Mutating a minibinder against a halobacterial CBS domain protein

The site posed a problem of mixed chemistry. Its helices exposed nonpolar side chains next to hydroxyl groups and charges, so a binder had to cover the greasy surface without leaving polar groups stripped of water and unpaired. The target was a CBS domain-containing protein from Halobacteria, possibly just one domain of it, and the binder had 86 residues. Nothing was tested at the bench: all structures and all effects on binding were computed.

Target sequence: MMDIFVARLMSSDVRTVSPDTLVENAAQIMLEHDIGSVVVVDEENQLVGILTTTDFVKIVAEQKPKDQTPVSKYMSTNCITASAQDSIEDVAHSMIEHGFHHMPVVNDEEGVIGMITTTDLTAYLSDSSSVSISN

Starting binder: SEYEKVMKKLEKILKEWTDDEDDRKFLFKLFEKFAEEGFDPLDILIIFKFAKEDGMSPEKFKELVKYLIEMKREYDYDNYNIKIKQ

The predicted pose of the binder on its target:
């Protein structure tokens, strides 16, 4: 079977923010654009971190003032990344092995160029007439 | 209105989360309980989005909501005690 590459499924309309962007603004971006993460980049578009809806569980639990708290305080800096030329099978395996739901797509020259998520993989597979059964 | 915006986003999240209308009614009641505890609607929507993305069952999500409410109540209690001690 022919490999399907990250470039085919990745979102190239990735939303990036700076480390000093406030958590409130990141939340607004996530809700307005219907995305589960924002990528944190430096001035050269190089990956610094990722802030996800998972991180908001902690933010809400800690009752921090979201209009005074930068994303850098809560973002994950231990990011596993993908290349546009990676197979989606390898990415799916990496997501399962490490428990990640979001992988920034990067290259050396441009920095962050996209994002691939478990939602992207699930949306692709839904064309195969899968049925979800809740127990 | 801001209420209508929040409800529209909530309805989209619930429809994407489950096809079961009873589950959506249960989850909507959890939203109302969150709001009654004084959480910012944006925070509530993000937590619902998290749970949907996680594929969380409504029962497991109820436990998460309970945890977050307990943390907020503990925070409110601590701030009251600090103010009294001053």
């Amino acid at each position: 079977m022919m490999d399907i590459f990250v470039a085919r499924l990745m979102s190239s309309d990735v939303r990036t923010v700076s480390p000093d962007t406030l958590v409130e603004n990141a939340a607004q971006i996530m809700l307005e654009h219907d995305i589960g993460s924002v990528v944190v980049v430096d001035e050269e578009n190089q990956l610094v971190g990722i802030l996800t809806t998972t991180d908001f569980v902690k933010i809400v639990a800690e009752q921090k003032p979201k209009d005074q708290t930068p994303v850098s305080k809560y973002m994950s800096t231990n990011c596993i990344t993908a290349s546009a030329q990676d197979s989606i099978e390898d990415v799916a395996h990496s997501m399962i092995e490490h428990g990640f739901h979001h992988m920034p797509v990067v290259n050396d020259e441009e920095g962050v160029i996209g994002m691939i998520t478990t939602t992207d993989l699930t949306a692709y597979l839904s064309d195969s007439s899968s049925v979800s059964i809740s127990n | 209105s801001e209420y209508e915006k929040v409800m529209k986003k909530l309805e989209k999240i619930l429809k994407e989360w489950t096809d079961d209308e009873d589950d959506r009614k249960f989850l909507f009641k959890l939203f109302e309980k969150f709001a009654e505890e004084g959480f910012d609607p944006l925070d509530i929507l993000i937590i619902f989005k998290f749970a949907k993305e996680d594929g969380m069952s409504p029962e497991k999500f109820k436990e998460l909501v309970k945890y977050l409410i307990e943390m907020k109540r503990e925070y409110d209690y601590d701030n009251y005690n600090i103010k009294i001690k001053q």

In the starting model, the binder's third helix lay across target L31, T53, V57 and V60. Its first helix approached target D34, and its fourth reached target A61 and Q63. Each step mutated the template, meaning the best design so far, and was judged against it. Mutations always refer to the binder.

Step 1 was L45K/K49E, and its predicted effect on binding was strongly unfavorable. In the template, L45 had packed against target L31, while K49 had formed a salt bridge with target D34 and leaned on target I35 and T53. The variant could not be placed reliably on the target. A charge beside a leucine and an acid facing an acid were both plausible costs. The template was kept.

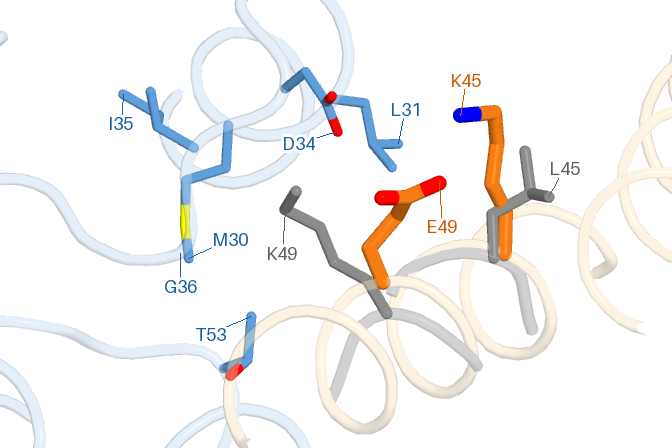
L45K/K49E near target L31, D34, I35 and T53, with old side chains gray, new ones orange and target residues blue. The close-ups each come from a single predicted structure, whose polar contacts are dashed; some don't hold up in repeat predictions, and the text doesn't count them.

Step 2, L45A/L68F, likely disfavored complex formation by a wide margin. Binder L45 had covered target L31, and L68, in the fourth helix, had rested on target V60 and A61. No dependable complex emerged. Alanine may have been too short for the first job or phenylalanine too bulky for the second, and the pair was dropped.

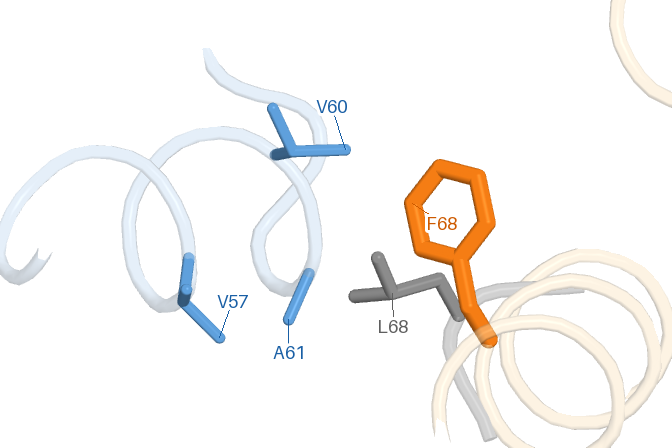
L68F near target V57, V60 and A61, with the variant laid onto the template's pose.

With K9V/D43N/I47L/E53Q applied in step 3, binding was presumably much reduced. Binder K9 had hydrogen-bonded to the backbone of target L31, D43 had paired with target K66, I47 had touched target V57 and V60, and E53 had hydrogen-bonded to target T53. The new arrangement was too uncertain to read. Valine has no side-chain donor and asparagine no charge, so lost polar pairing was a reasonable suspect. None of the four was retained.

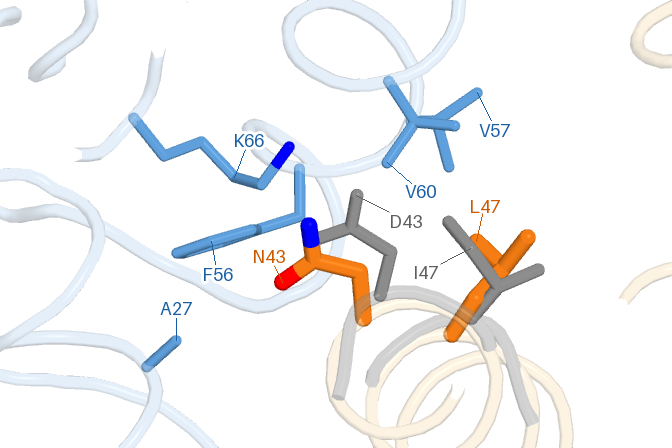
D43N/I47L near target V57, V60 and K66, with the variant superposed on the template's pose.

In step 4, F39M/Y75L was predicted to make a far poorer binder than the template. F39, in the loop before the third helix, had lain against target V60, and Y75, in the fourth helix, against target Q63. The model did not settle on a binding mode. Both replacements were nonpolar, which hinted that the breadth of at least one ring mattered. Both rings stayed.

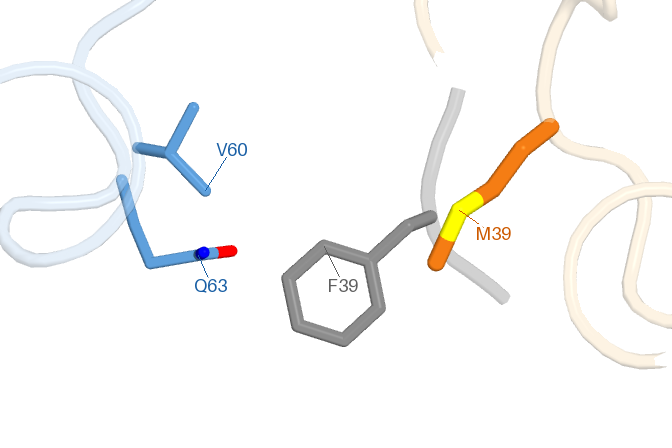
F39M near target V60 and Q63, with the variant laid onto the template's pose.

Step 5 set E16R/L45F/E53K against the template, and its modelled binding was inferior. Binder E16 had sat near the like charge of target D34, L45 on target L31, and E53 within hydrogen-bonding reach of target T53. Arginine might have relieved a repulsion, while lysine could not accept a hydrogen bond as glutamate could. Without a trustworthy pose, neither idea could be checked, nor the phenylalanine judged. The set was discarded.

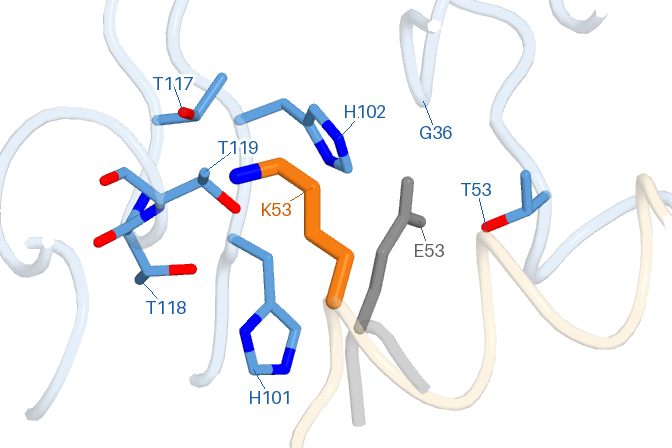
E53K near target T53, H101 and H102, with the variant superposed on the template's pose.

For step 6, L42Y/L45M/K72E/Y75W, the prediction was strongly unfavorable. Binder L42 and L45 had both packed on target L31, and K72 and Y75 on target Q63. The variant's position on the target was unresolved. Larger rings and a reversed charge could have disturbed either patch, and the template stood.

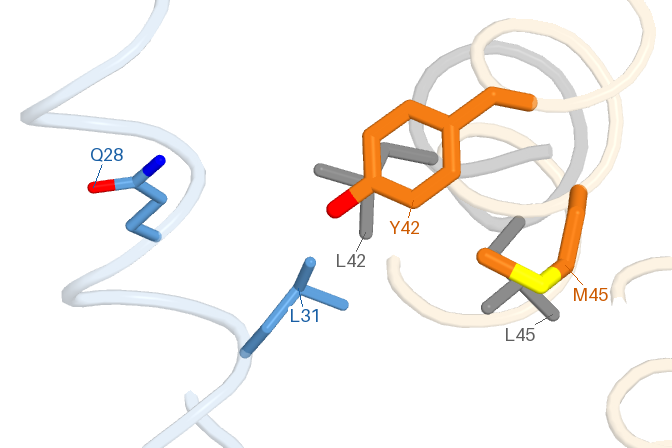
L42Y/L45M beside target Q28 and L31.

Step 7, Y67M alone, likely disfavored complex formation. Y67, in the fourth helix, had only grazed target A61, and the variant gave no reliable complex. So slight a contact did not explain the loss, although the ring may have helped to brace the binder's own helices. Tyrosine was kept.

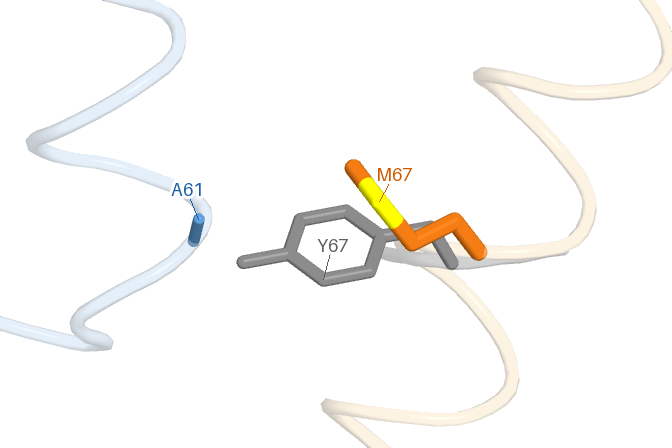
Y67M beside target A61.

With K49M applied in step 8, binding was presumably greatly enhanced. Lysine at this third-helix position had bridged to target D34 while lying along target I35 and T53. Methionine packed on target L31 and T53, and binder K9 took up a salt bridge with target D34. The inference was that this partly enclosed spot suited a long, uncharged chain, which is cheaper to remove from water, while another lysine could serve the aspartate. That also fitted the failure of the step 1 variant, which had glutamate here. K49M entered the template.

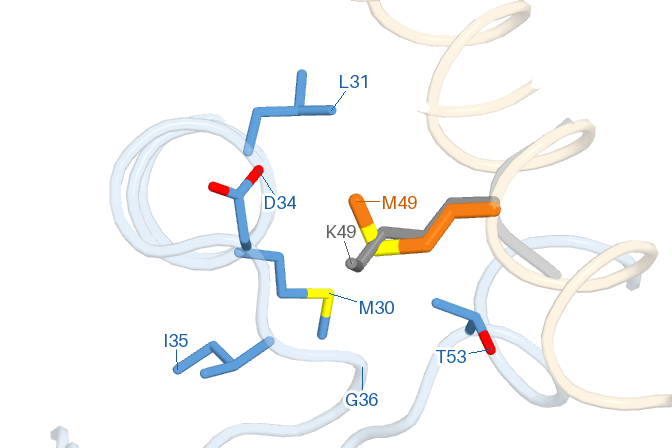
K49M among target M30, L31, D34, I35, G36 and T53.

In step 9, F39L/F50G was predicted to leave the binder much poorer. Binder F39 had covered target V60, and F50 had spread over target T53, T54 and V57. No credible pose remained. Glycine removed a central side chain and tends to loosen a helix, which made it a natural suspect, though the loop ring had gone too. Neither mutation was kept.

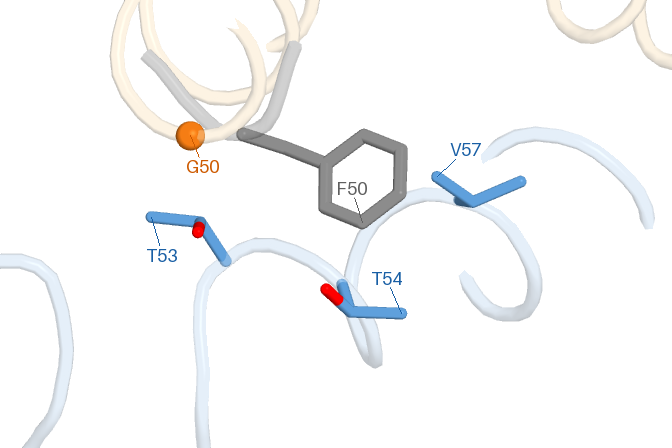
F50G beside target T53, T54 and V57.

Step 10 compared L42I/M71K with the template, and its computed binding was superior. Isoleucine at 42 packed on target L31, as leucine had. In the fourth helix, M71 had brushed target A61, and lysine brushed both that residue and target Q63. These small differences did not account for the gain or show which mutation supplied it. Both were carried forward.

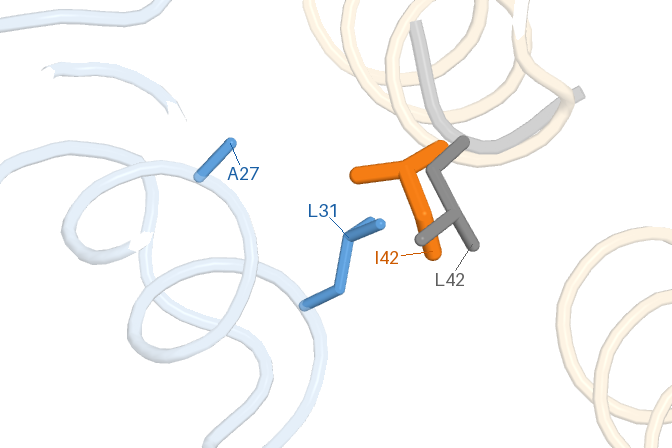
L42I beside target A27 and L31.

Step 11, W17M/F50H/K85N, had a favorable predicted effect. Histidine at 50 kept the phenylalanine's packing on target T53, T54 and V57 and added a hydrogen bond to target T54. Binder L64 also came to rest on target V57. A polar ring seemed well matched to threonines, which offer both a methyl and a hydroxyl. Positions 17 and 85 had no lasting contact with the target before or after, but indirect effects could not be excluded. All three joined the template.

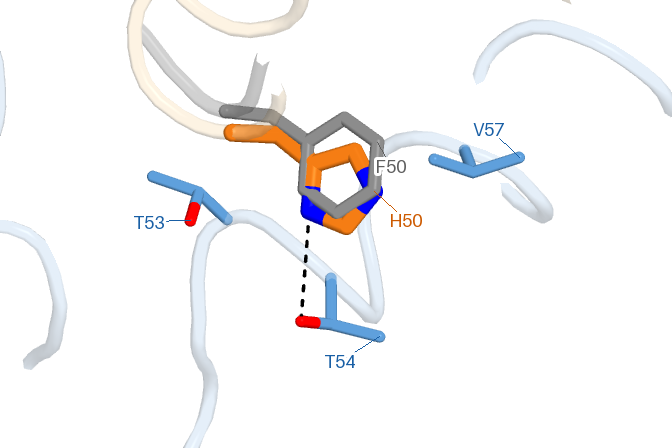
F50H beside target T53, T54 and V57.

Step 12, K9M/I42V/L45I/L68R, likely disfavored complex formation severely. Binder K9 had by then engaged both the backbone of target L31 and the charge of target D34, and methionine could replace neither interaction. I42 and L45 had flanked target L31, and L68 had lain on target V60 and A61, where arginine would bring charge to a nonpolar surface. The complex was too poorly defined to apportion the loss, and the template was unchanged.

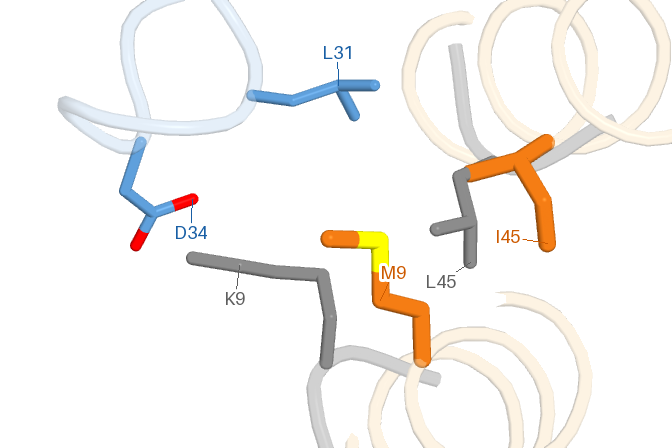
K9M/L45I beside target L31 and D34.

With I46L/I47G/Y67F applied in step 13, binding was presumably reduced. Leucine at 46 still met target A27, M30, L31 and F56 but no longer reached target T53. Glycine at 47 gave up the isoleucine's packing on target V57 and V60. Y67 had come to pack on target A61, which phenylalanine only skimmed. Thinner packing at all three positions probably explained the result, and the set was rejected.

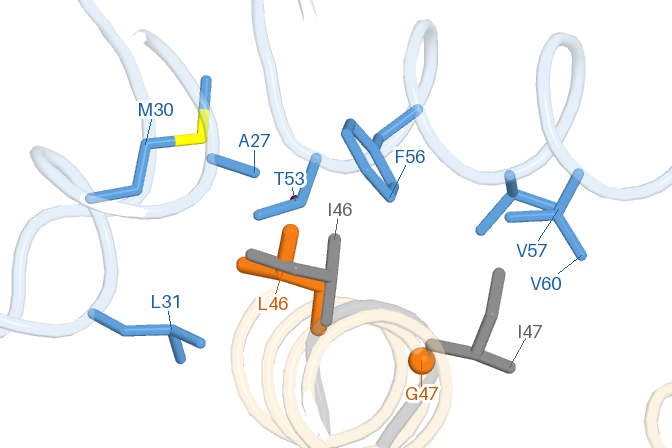
I46L/I47G among target A27, M30, L31, T53, F56, V57 and V60.

In step 14, A35K/L45F/D54E/E74K was predicted to give a better binder. D54 had made no steady contact, whereas the longer glutamate packed on target H101 and hydrogen-bonded to it. Phenylalanine at 45 kept the contact with target L31, so it had probably not been the fault in step 5. Positions 35 and 74 stayed clear of the target.

The surrounding contacts also shifted. Binder K5 gained packing on target L31, I42 on target A27 and D43 on target F56. Binder K12 lost its salt bridge to target D34, I46 left target L31, and I47 left target V57. The added reach at 54 was an attractive explanation but was never isolated. All four mutations were adopted.

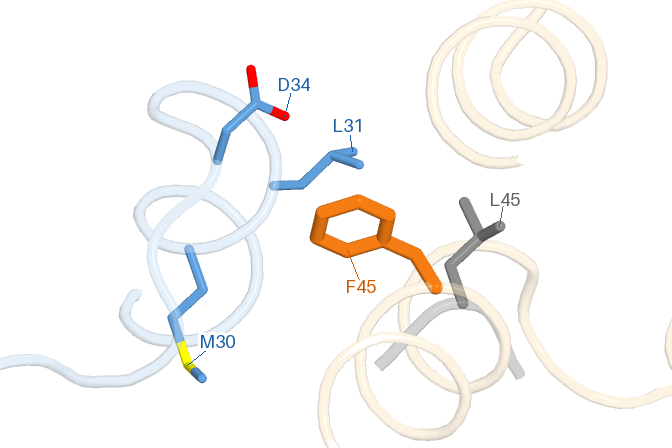
L45F beside target M30, L31 and D34.

Step 15 set L64M against the template, and the two were about indistinguishable in predicted binding. Either side chain at this fourth-helix position made only glancing contact with target V57, although binder I47 lost its packing on target V60 in the variant. The position appeared to tolerate a similar nonpolar residue, and leucine stayed.

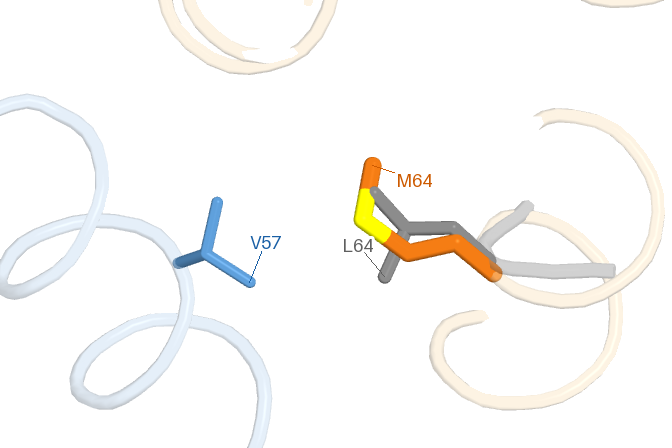
L64M beside target V57.

For step 16, F39K/D43N, the modelled effect was strongly unfavorable. Lysine at 39 did not hold the contact that phenylalanine had made with target V60. Asparagine at 43 still touched target V60 and K66, but lost the salt bridge to that lysine and the packing on target F56. The binder shifted, with K5 and I42 leaving target L31 and K71 leaving target A61. Its tail found new partners, N85 with target D55 and Q86 with target I80 and F100, which apparently did not compensate. The pair was not kept.

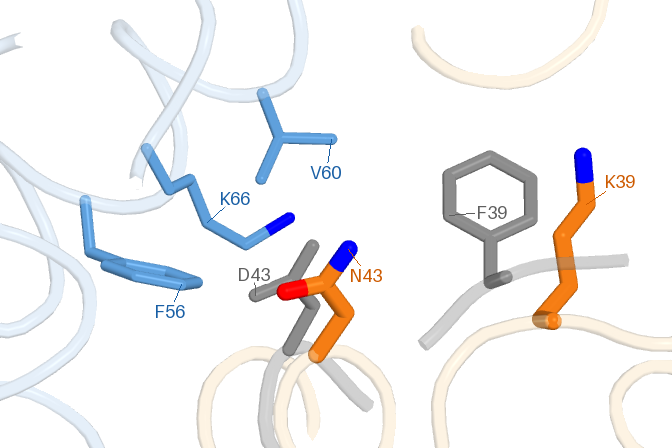
F39K/D43N beside target F56, V60 and K66.

The best design overall was the template from step 14, carrying W17M/A35K/L42I/L45F/K49M/F50H/D54E/M71K/E74K/K85N. Its interface was modelled with confidence, and its predicted binding was far better than that of the start.

Final binder: SEYEKVMKKLEKILKEMTDDEDDRKFLFKLFEKFKEEGFDPIDIFIIFMHAKEEGMSPEKFKELVKYLIEKKRKYDYDNYNIKINQ

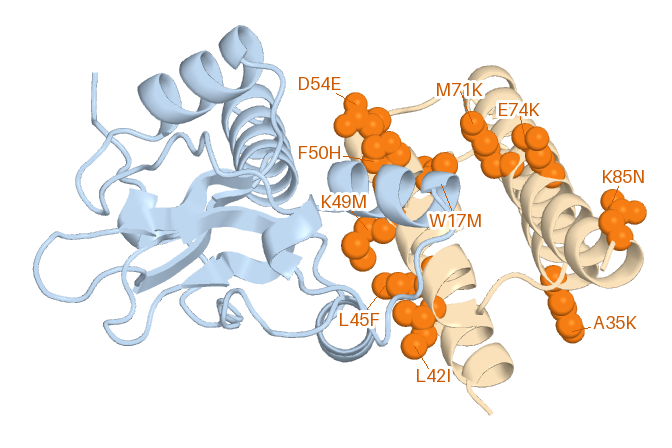
The whole final complex, with the target pale blue, the binder pale orange and side chains that differ from the start as orange spheres.

The predictions favored a third helix that was nonpolar over the target's greasy patches and polar where partners were available. Binder I42 and F45 covered target L31, I46 met target A27, M30, T53 and F56, and I47 and the loop ring F39 covered target V60. The clearest single preference was methionine over lysine at 49, which in the final model lay along target D34, I35, G36 and T53.

Around that core, the favored design had a hydrogen-bonding ring at 50 over target T53 and T54, and glutamates at 53 and 54 reaching target H101 and H102. Binder K9 paired with target D34, and D40 and D43 with target K66. In the fourth helix, tyrosine was preferred to methionine at 67, which lay with L68 against target A61, while Y75 rested on target Q63.

The predictions argued against charge at 49, glycine at 47 or 50, and loss of the ring at 39. Neutralizing binder K9 or D43, or placing a charge at 45 or 68, also went with poorer predicted binding. Most of these warnings came from combined mutations, so they were less certain than the results for K49M and Y67M.